# Designing a minibinder against a lactose-specific EIIA protein

The target is the lactose-specific EIIA component of the phosphotransferase system (PTS) from Clostridium sp. CAG:1024. Its site is mostly helical, a hydrophobic surface rich in methionine, leucine and phenylalanine, with an adjoining loop and several polar residues.

Target sequence: MESTKCMSEEELELVCMEVISNAGEGRAHVYTALDLYLGGEREKAKKELETADGYLQAAHDAQFTKLMAYQLEGGEIKFQLIILHAMDLLMVASAERDMLKHVVMASIKE

Starting binder, 81 residues: MSLEQVVLMFLFITQLAEMFYRSKGSELSPEDKKKFDELLNKVISLFEEIMEKGDNASEELLEEYRSAAKELFDFIEEREQ

This is the structural model for those sequences.
């Protein structure tokens, strides 16, 4: 059975920009949380990480439910460098968040 | 499915799997860890076979790969809900 649906370049660019924008915003909140932690504001750092989590979840959902799921259902996605940039930013931002979350949560736990 | 699509799908599913295991791996039961490993290894093995065969990869092999990637994707998504 042939499925020849290919995501338009406009839609692909919009989804990638959604990933990039949300991952970037999430990343900014991770670094704000780091500053709060270093300043001794551990509960404020935790709350800032929760805000970062919301943005990073939105970026994650956009990439995997709009791009990968589309491909798994038989759709085609034109290979573009912006896809790799979105993937890289999401991966880096998520790793930074996970690392800092471990530090912050350990510091609160006693 | 073109080789370009095969490579892109591999990039997506392996990134998803790495992110999942980093965040949730310690919370997985022994049975789920084993299933995760089996699903991931199957995707990797099929990917390697497709890359080795290149344009000679059969439609059946390509569908096995897509199905394996979907199975791993579904496994991950169920546990992230």
């Amino acid at each position: 059975m042939e499925s020849t649906k290919c995501m338009s370049e406009e839609e692909l660019e919009l989804v990638c920009m959604e990933v990039i924008s949300n991952a970037g915003e999430g990343r900014a909140h991770v670094y704000t949380a780091l500053d709060l932690y270093l300043g001794g504001e551990r509960e404020k750092a935790k709350k800032e990480l929760e805000t970062a989590d919301g943005y990073l979840q939105a970026a994650h959902d956009a990439q995997f439910t709009k791009l990968m799921a589309y491909q798994l259902e038989g759709g085609e996605i034109k290979f573009q460098l912006i896809i790799l940039h979105a993937m890289d930013l999401l991966m880096v931002a998520s790793a930074e968040r996970d690392m800092l979350k471990h530090v912050v949560m350990a510091s609160i736990k006693e | 499915m073109s080789l370009e699509q095969v490579v892109l799908m591999f990039l997506f599913i392996t990134q998803l799997a790495e992110m999942f295991y980093r965040s949730k791996g310690s919370e997985l039961s022994p049975e789920d860890k084993k299933k995760f490993d089996e699903l991931l290894n199957k995707v990797i093995s099929l990917f390697e076979e497709i890359m080795e065969k290149g344009d000679n990869a059969s439609e059946e092999l390509l569908e096995e790969y897509r199905s394996a990637a979907k199975e791993l994707f579904d496994f991950i998504e169920e546990r992230e809900q």

All structures and outcomes here reflect a model's predictions, and none comes from an experiment. Each round makes substitutions in the incumbent, the best design so far. Residues belong to the binder unless marked as the target's.

## The hydrophobic patch and its neighbors

Round 1. On helix 1, V replaces I13, which rests against target M68. On helix 3, K replaces E77, which grazes target H60. How does I13V+E77K fare?

Prediction: It ranks better and becomes the incumbent. V13 keeps the contact with target M68, while K77 lightly touches target H60 and D61. A positive charge near that aspartate may help, though the contacts change little.

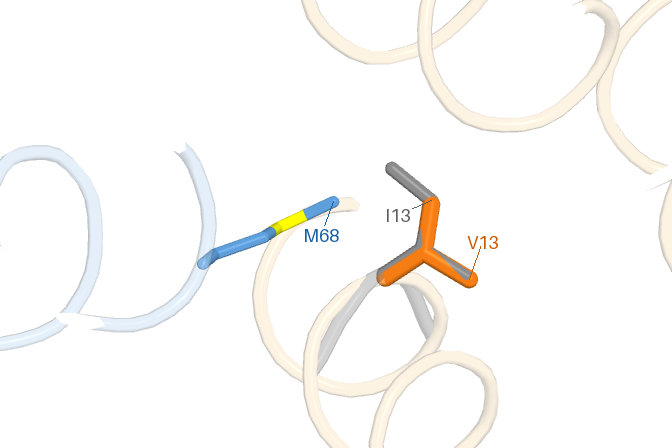
I13V beside target M68, with the old side chain gray, the new one orange and the target blue. Only one of the repeated predictions is pictured each time, with dashes for its possible hydrogen bonds; the discussion ignores those that don't recur across predictions.

Round 2. Q15 hydrogen-bonds to target Q63 and the target M87 backbone, and R22 forms a salt bridge with target D98. What follows from Q15N+R22F?

Prediction: Predicted affinity falls. N15 retains only target F64, and F22 finds no lasting partner. The lost polar links probably matter, though the cost cannot be assigned to either position.

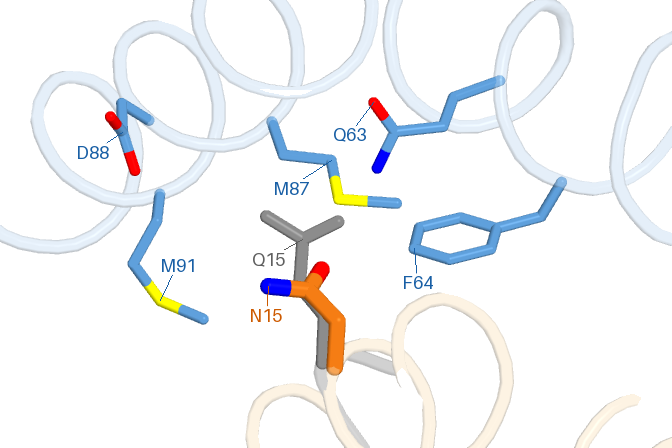
Q15N with target Q63, F64, M87 and M91.

Round 3. F12 sits among target Q63, L67, M68, I83 and M87, while E80, on helix 3, brushes target H60. What does F12I+E80N do?

Prediction: The design ranks far worse. I12 loses target Q63 and I83, whereas N80 still brushes target H60. Isoleucine probably fills this patch less fully than the aromatic ring.

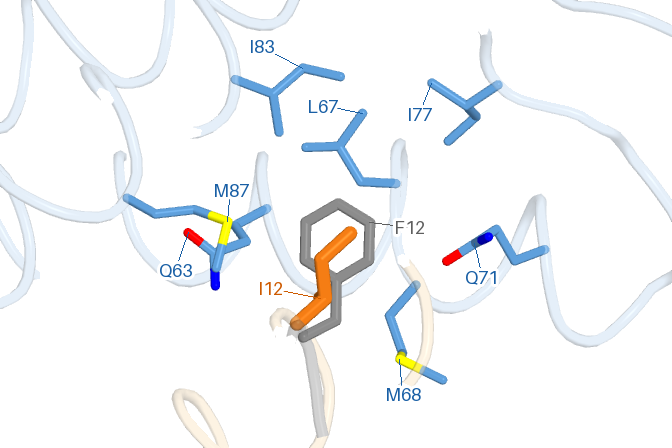
F12I amid target Q63, L67, M68, I83 and M87.

Round 4. L8 lies against target Q71, I77, F79 and I83, one helical turn from F12 and its patch. How does L8S+F12W compare?

Prediction: It is predicted to bind far worse, and the binder cannot be placed with confidence. Serine may remove needed hydrophobic surface, or tryptophan may crowd the patch.

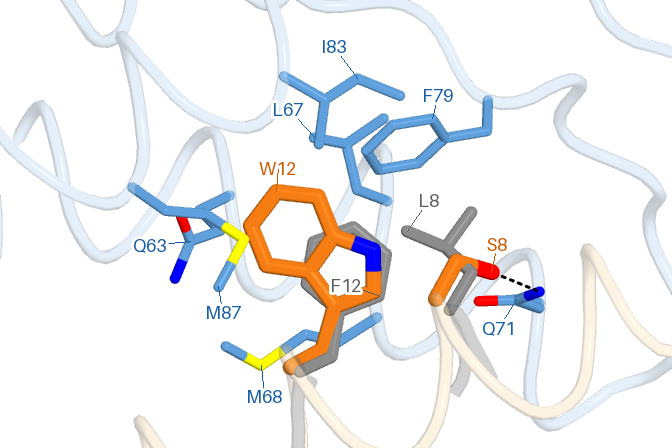
L8S+F12W with target L67, M68, F79, I83 and M87.

Round 5. L16 on helix 1 contacts target F64, and K70 on helix 3 just reaches target L72. What happens with L16S+K70L?

Prediction: Predicted affinity rises, and both substitutions carry forward. S16 keeps target F64 and hydrogen-bonds to target Q63 in place of Q15. L70 settles against target L72. The new bond, the leucine pairing or both could explain the gain.

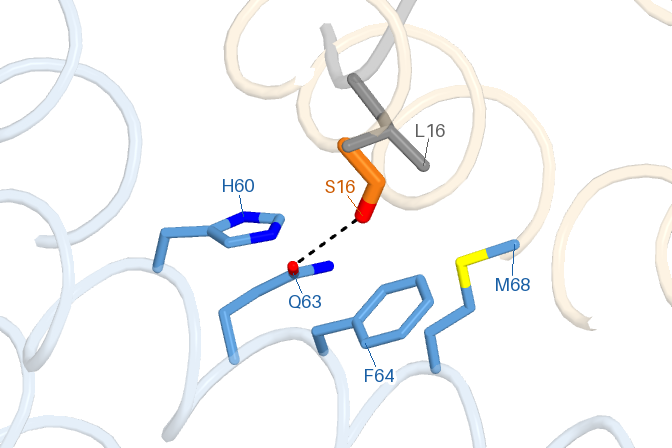
L16S near target H60, Q63, F64 and M68.

## The target's loop and polar edge

Round 6. E4 contacts target F79 and hydrogen-bonds to its backbone. E80 now hydrogen-bonds to target H60, close to the like charge of target D61. Where does E4A+E80P rank?

Prediction: It ranks worse. Neither new residue holds a steady contact, and S16 loses its bond to target Q63. The missing bonds may be responsible, and proline may also disturb the end of helix 3.

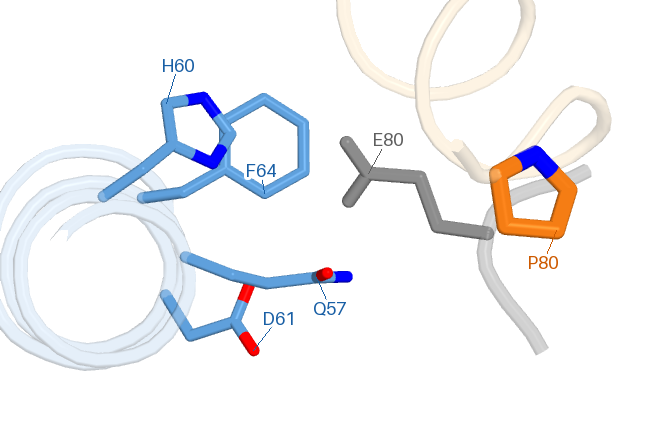
E80P with target Q57, H60, D61 and F64.

Round 7. S23 skims target Q57, near the bond between E80 and target H60. What is the effect of S23T+E80F?

Prediction: Predicted affinity is lower. T23 has no stable partner, F80 leans on target H60, and L8 loses target I83. An aromatic ring may be a poor match for this polar edge.

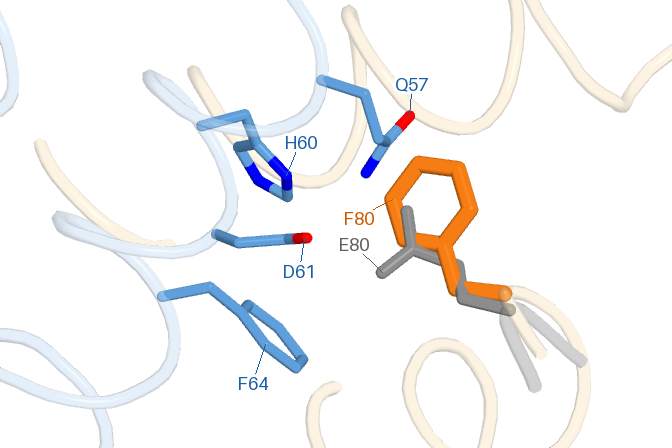
E80F beside target Q57, H60 and D61.

Round 8. Q5 hydrogen-bonds to target Q71 and the target I77 backbone. On helix 3, F73 covers target F64, M68, A69 and L72. How does Q5F+F73G do?

Prediction: It is far inferior by the score. F5 keeps a backbone bond to target Q71 but lacks glutamine's side-chain bonds, and G73 scarcely reaches the target. Both losses plausibly contribute.

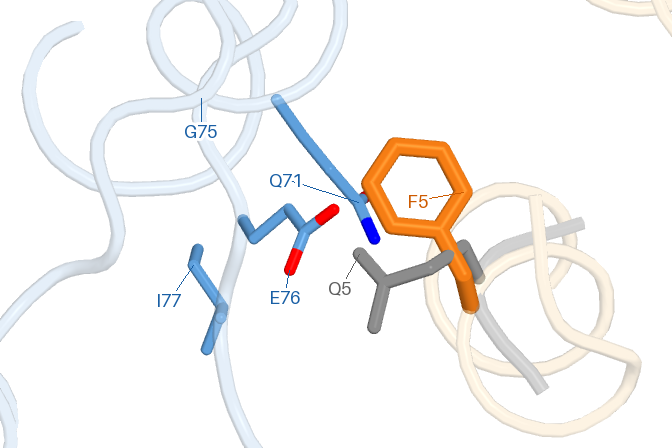
Q5F with target Q71, G75, E76 and I77.

Round 9. Q15 touches target M87 and M91, bonding to the former's backbone, while E80 bonds to target H60. What comes of Q15T+E80G?

Prediction: It ranks about the same, so the incumbent stays. T15 keeps only its packing against target M87, and G80 grazes target Q57. Neither lost bond appears essential, unless the substitutions offset each other.

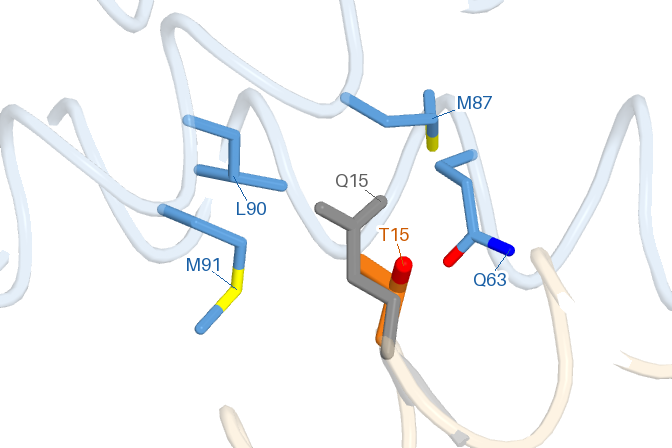
Q15T near target Q63, M87, L90 and M91.

Round 10. I76 on helix 3 rests on target F64, a turn from where E80 meets target H60. How does I76G+E80Q fare?

Prediction: Predicted affinity falls sharply. Neither position keeps a steady contact. Since E80 was replaced without clear cost in round 9, I76G is the likelier cause, as glycine removes packing and can weaken a helix.

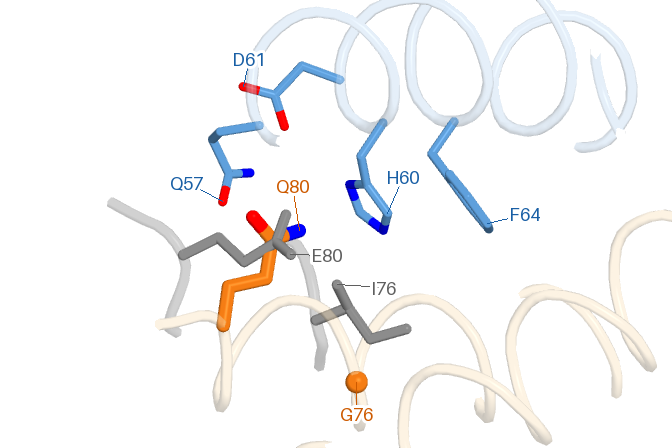
I76G+E80Q with target Q57, H60, D61 and F64.

## Across the faces of helices 1 and 3

Round 11. M9 contacts target Q71 and L72, and F12's patch now also includes target Q71 and I77. What does M9R+F12A bring?

Prediction: The design ranks far worse, with no reliable placement on the target. Alanine probably leaves the patch unfilled, and arginine may add a poorly accommodated charge.

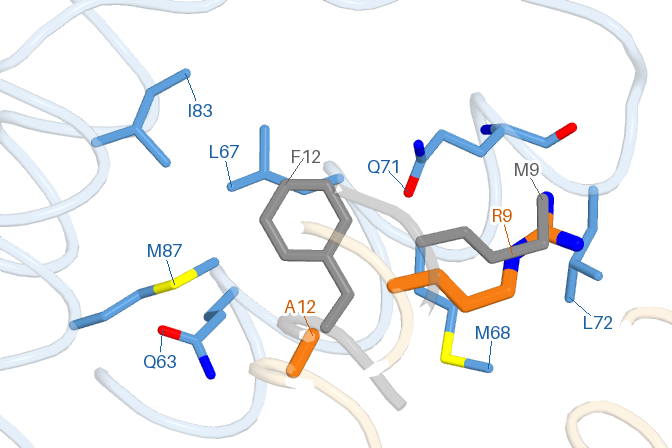
M9R+F12A among target L67, M68, Q71, L72 and M87.

Round 12. A69 lightly touches target M68 and L72, while K77 lies against target F64. How does A69D+K77Y compare?

Prediction: Predicted affinity is essentially unchanged, and the incumbent remains. D69 meets target L72, and Y77 meets target F64 and T65. These gains may be cancelled as Q5 and M9 lose backbone bonds to target Q71.

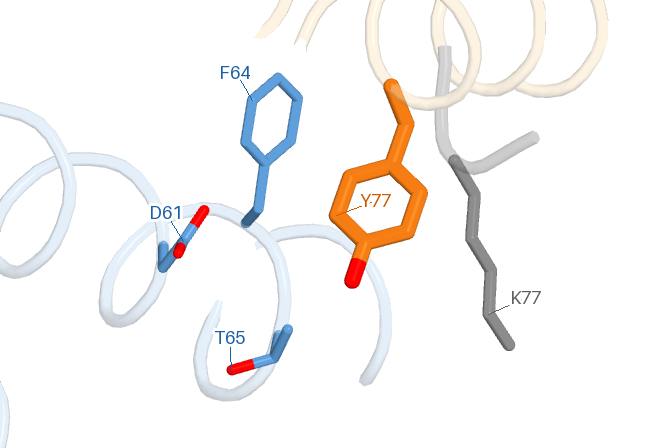
K77Y beside target F64 and T65.

Round 13. F12 spans the patch from target Q63 to target I77, and A69 skims target M68 and L72. What happens with F12L+A69G?

Prediction: It is predicted to bind worse. L12 loses target Q71, I77 and I83, and G69 only grazes target L72. As with isoleucine, an aliphatic side chain seems unable to match the ring's reach.

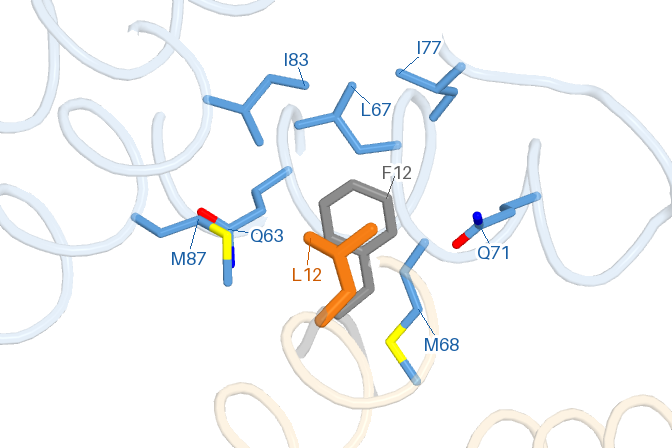
F12L with target L67, M68, Q71, I77, I83 and M87.

Round 14. L8 contacts target Q71, I77 and I83, and E80 bonds to target H60. Where does L8I+E80D land?

Prediction: By the score, it is inferior. I8 trades target I77 and I83 for target F79, and the shorter D80 loses the hydrogen bond. Given round 9, the altered shape at position 8 may matter more.

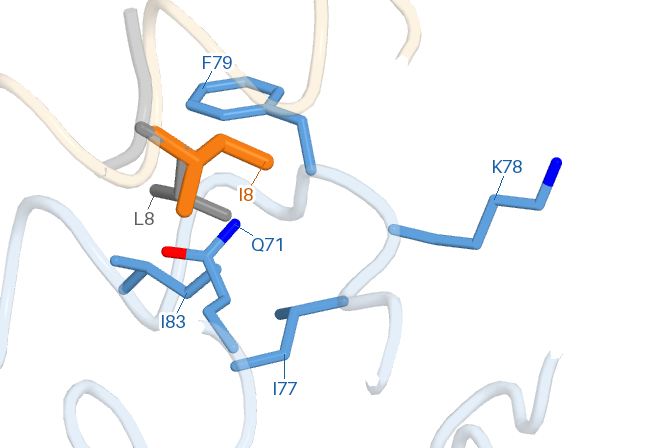
L8I near target Q71, I77, F79 and I83.

Round 15. M19 touches target H60, L90, M91 and S94, while S26, further along helix 1, has no steady partner. What is the result of M19V+S26D?

Prediction: It is predicted to bind better and becomes the incumbent. V19 retains target H60 and L90, D26 brushes target H102, and E80 gains a bond to target Q57, although E4 loses its bond to target F79. These contacts do not clearly explain the gain.

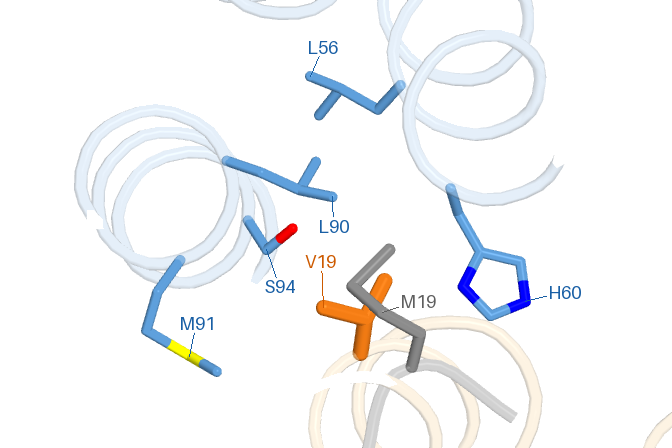
M19V with target H60, L90, M91 and S94.

Round 16. E18 rests against target M91, and F73 covers target F64, M68, A69 and L72. How does E18R+F73L fare?

Prediction: Predicted affinity is much lower. R18 hardly touches target M91, and L73 loses target A69 and L72. Together with round 8, this suggests that position 73 benefits from a broad ring, though neither round isolates it.

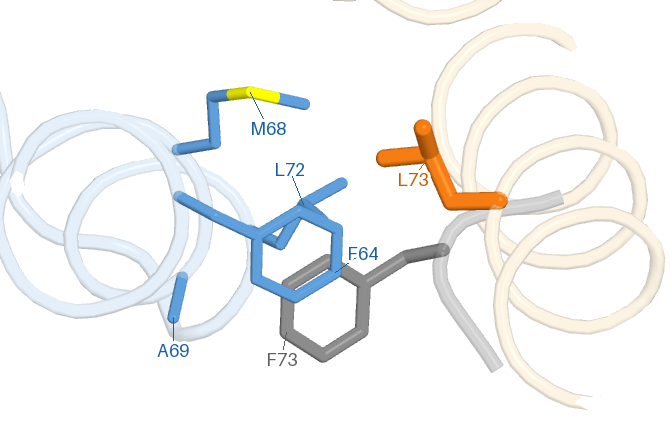
F73L against target F64, M68, A69 and L72.

## What the interface asks of a binder

The best design comes from round 15 and carries I13V+L16S+M19V+S26D+K70L+E77K. It ranks far better than the start, and its interface is predicted with confidence.

Final sequence: MSLEQVVLMFLFVTQSAEVFYRSKGDELSPEDKKKFDELLNKVISLFEEIMEKGDNASEELLEEYRSAALELFDFIKEREQ

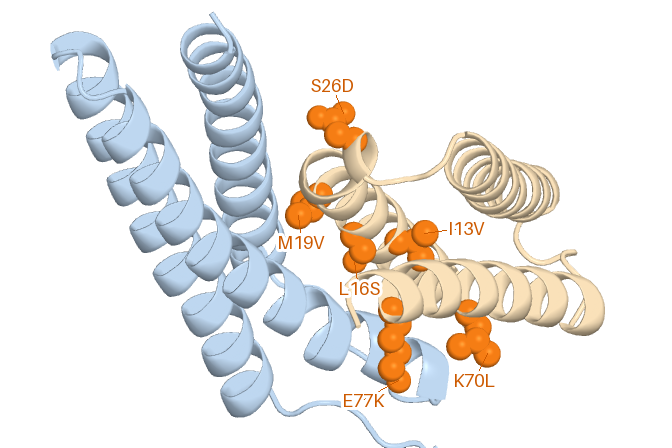
The final complex, with the target pale blue, the binder pale orange and side chains that differ from the start as orange spheres.

Because substitutions come in pairs, preferences at single positions remain inferences. The predictions favor phenylalanine at position 12, among target L67, M68, I83 and M87, and at position 73, across target F64, M68, A69 and L72. Around these rings they favor hydrophobic support, with L8 on target I77, L70 on target L72 and I76 on target F64. Compact valines suffice at positions 13 and 19.

The favored polar residues have specific partners: Q5 bonds to target Q71 and I77, S16 bonds to target Q63, and R22 pairs with target D98. Positions 15, 69 and 77 appear to allow some variety, as may position 80, although no round that replaces E80 improves the ranking.

The predictions argue against shrinking either phenylalanine, combining a larger ring at 12 with serine at 8, or putting glycine where helix 3 covers target F64.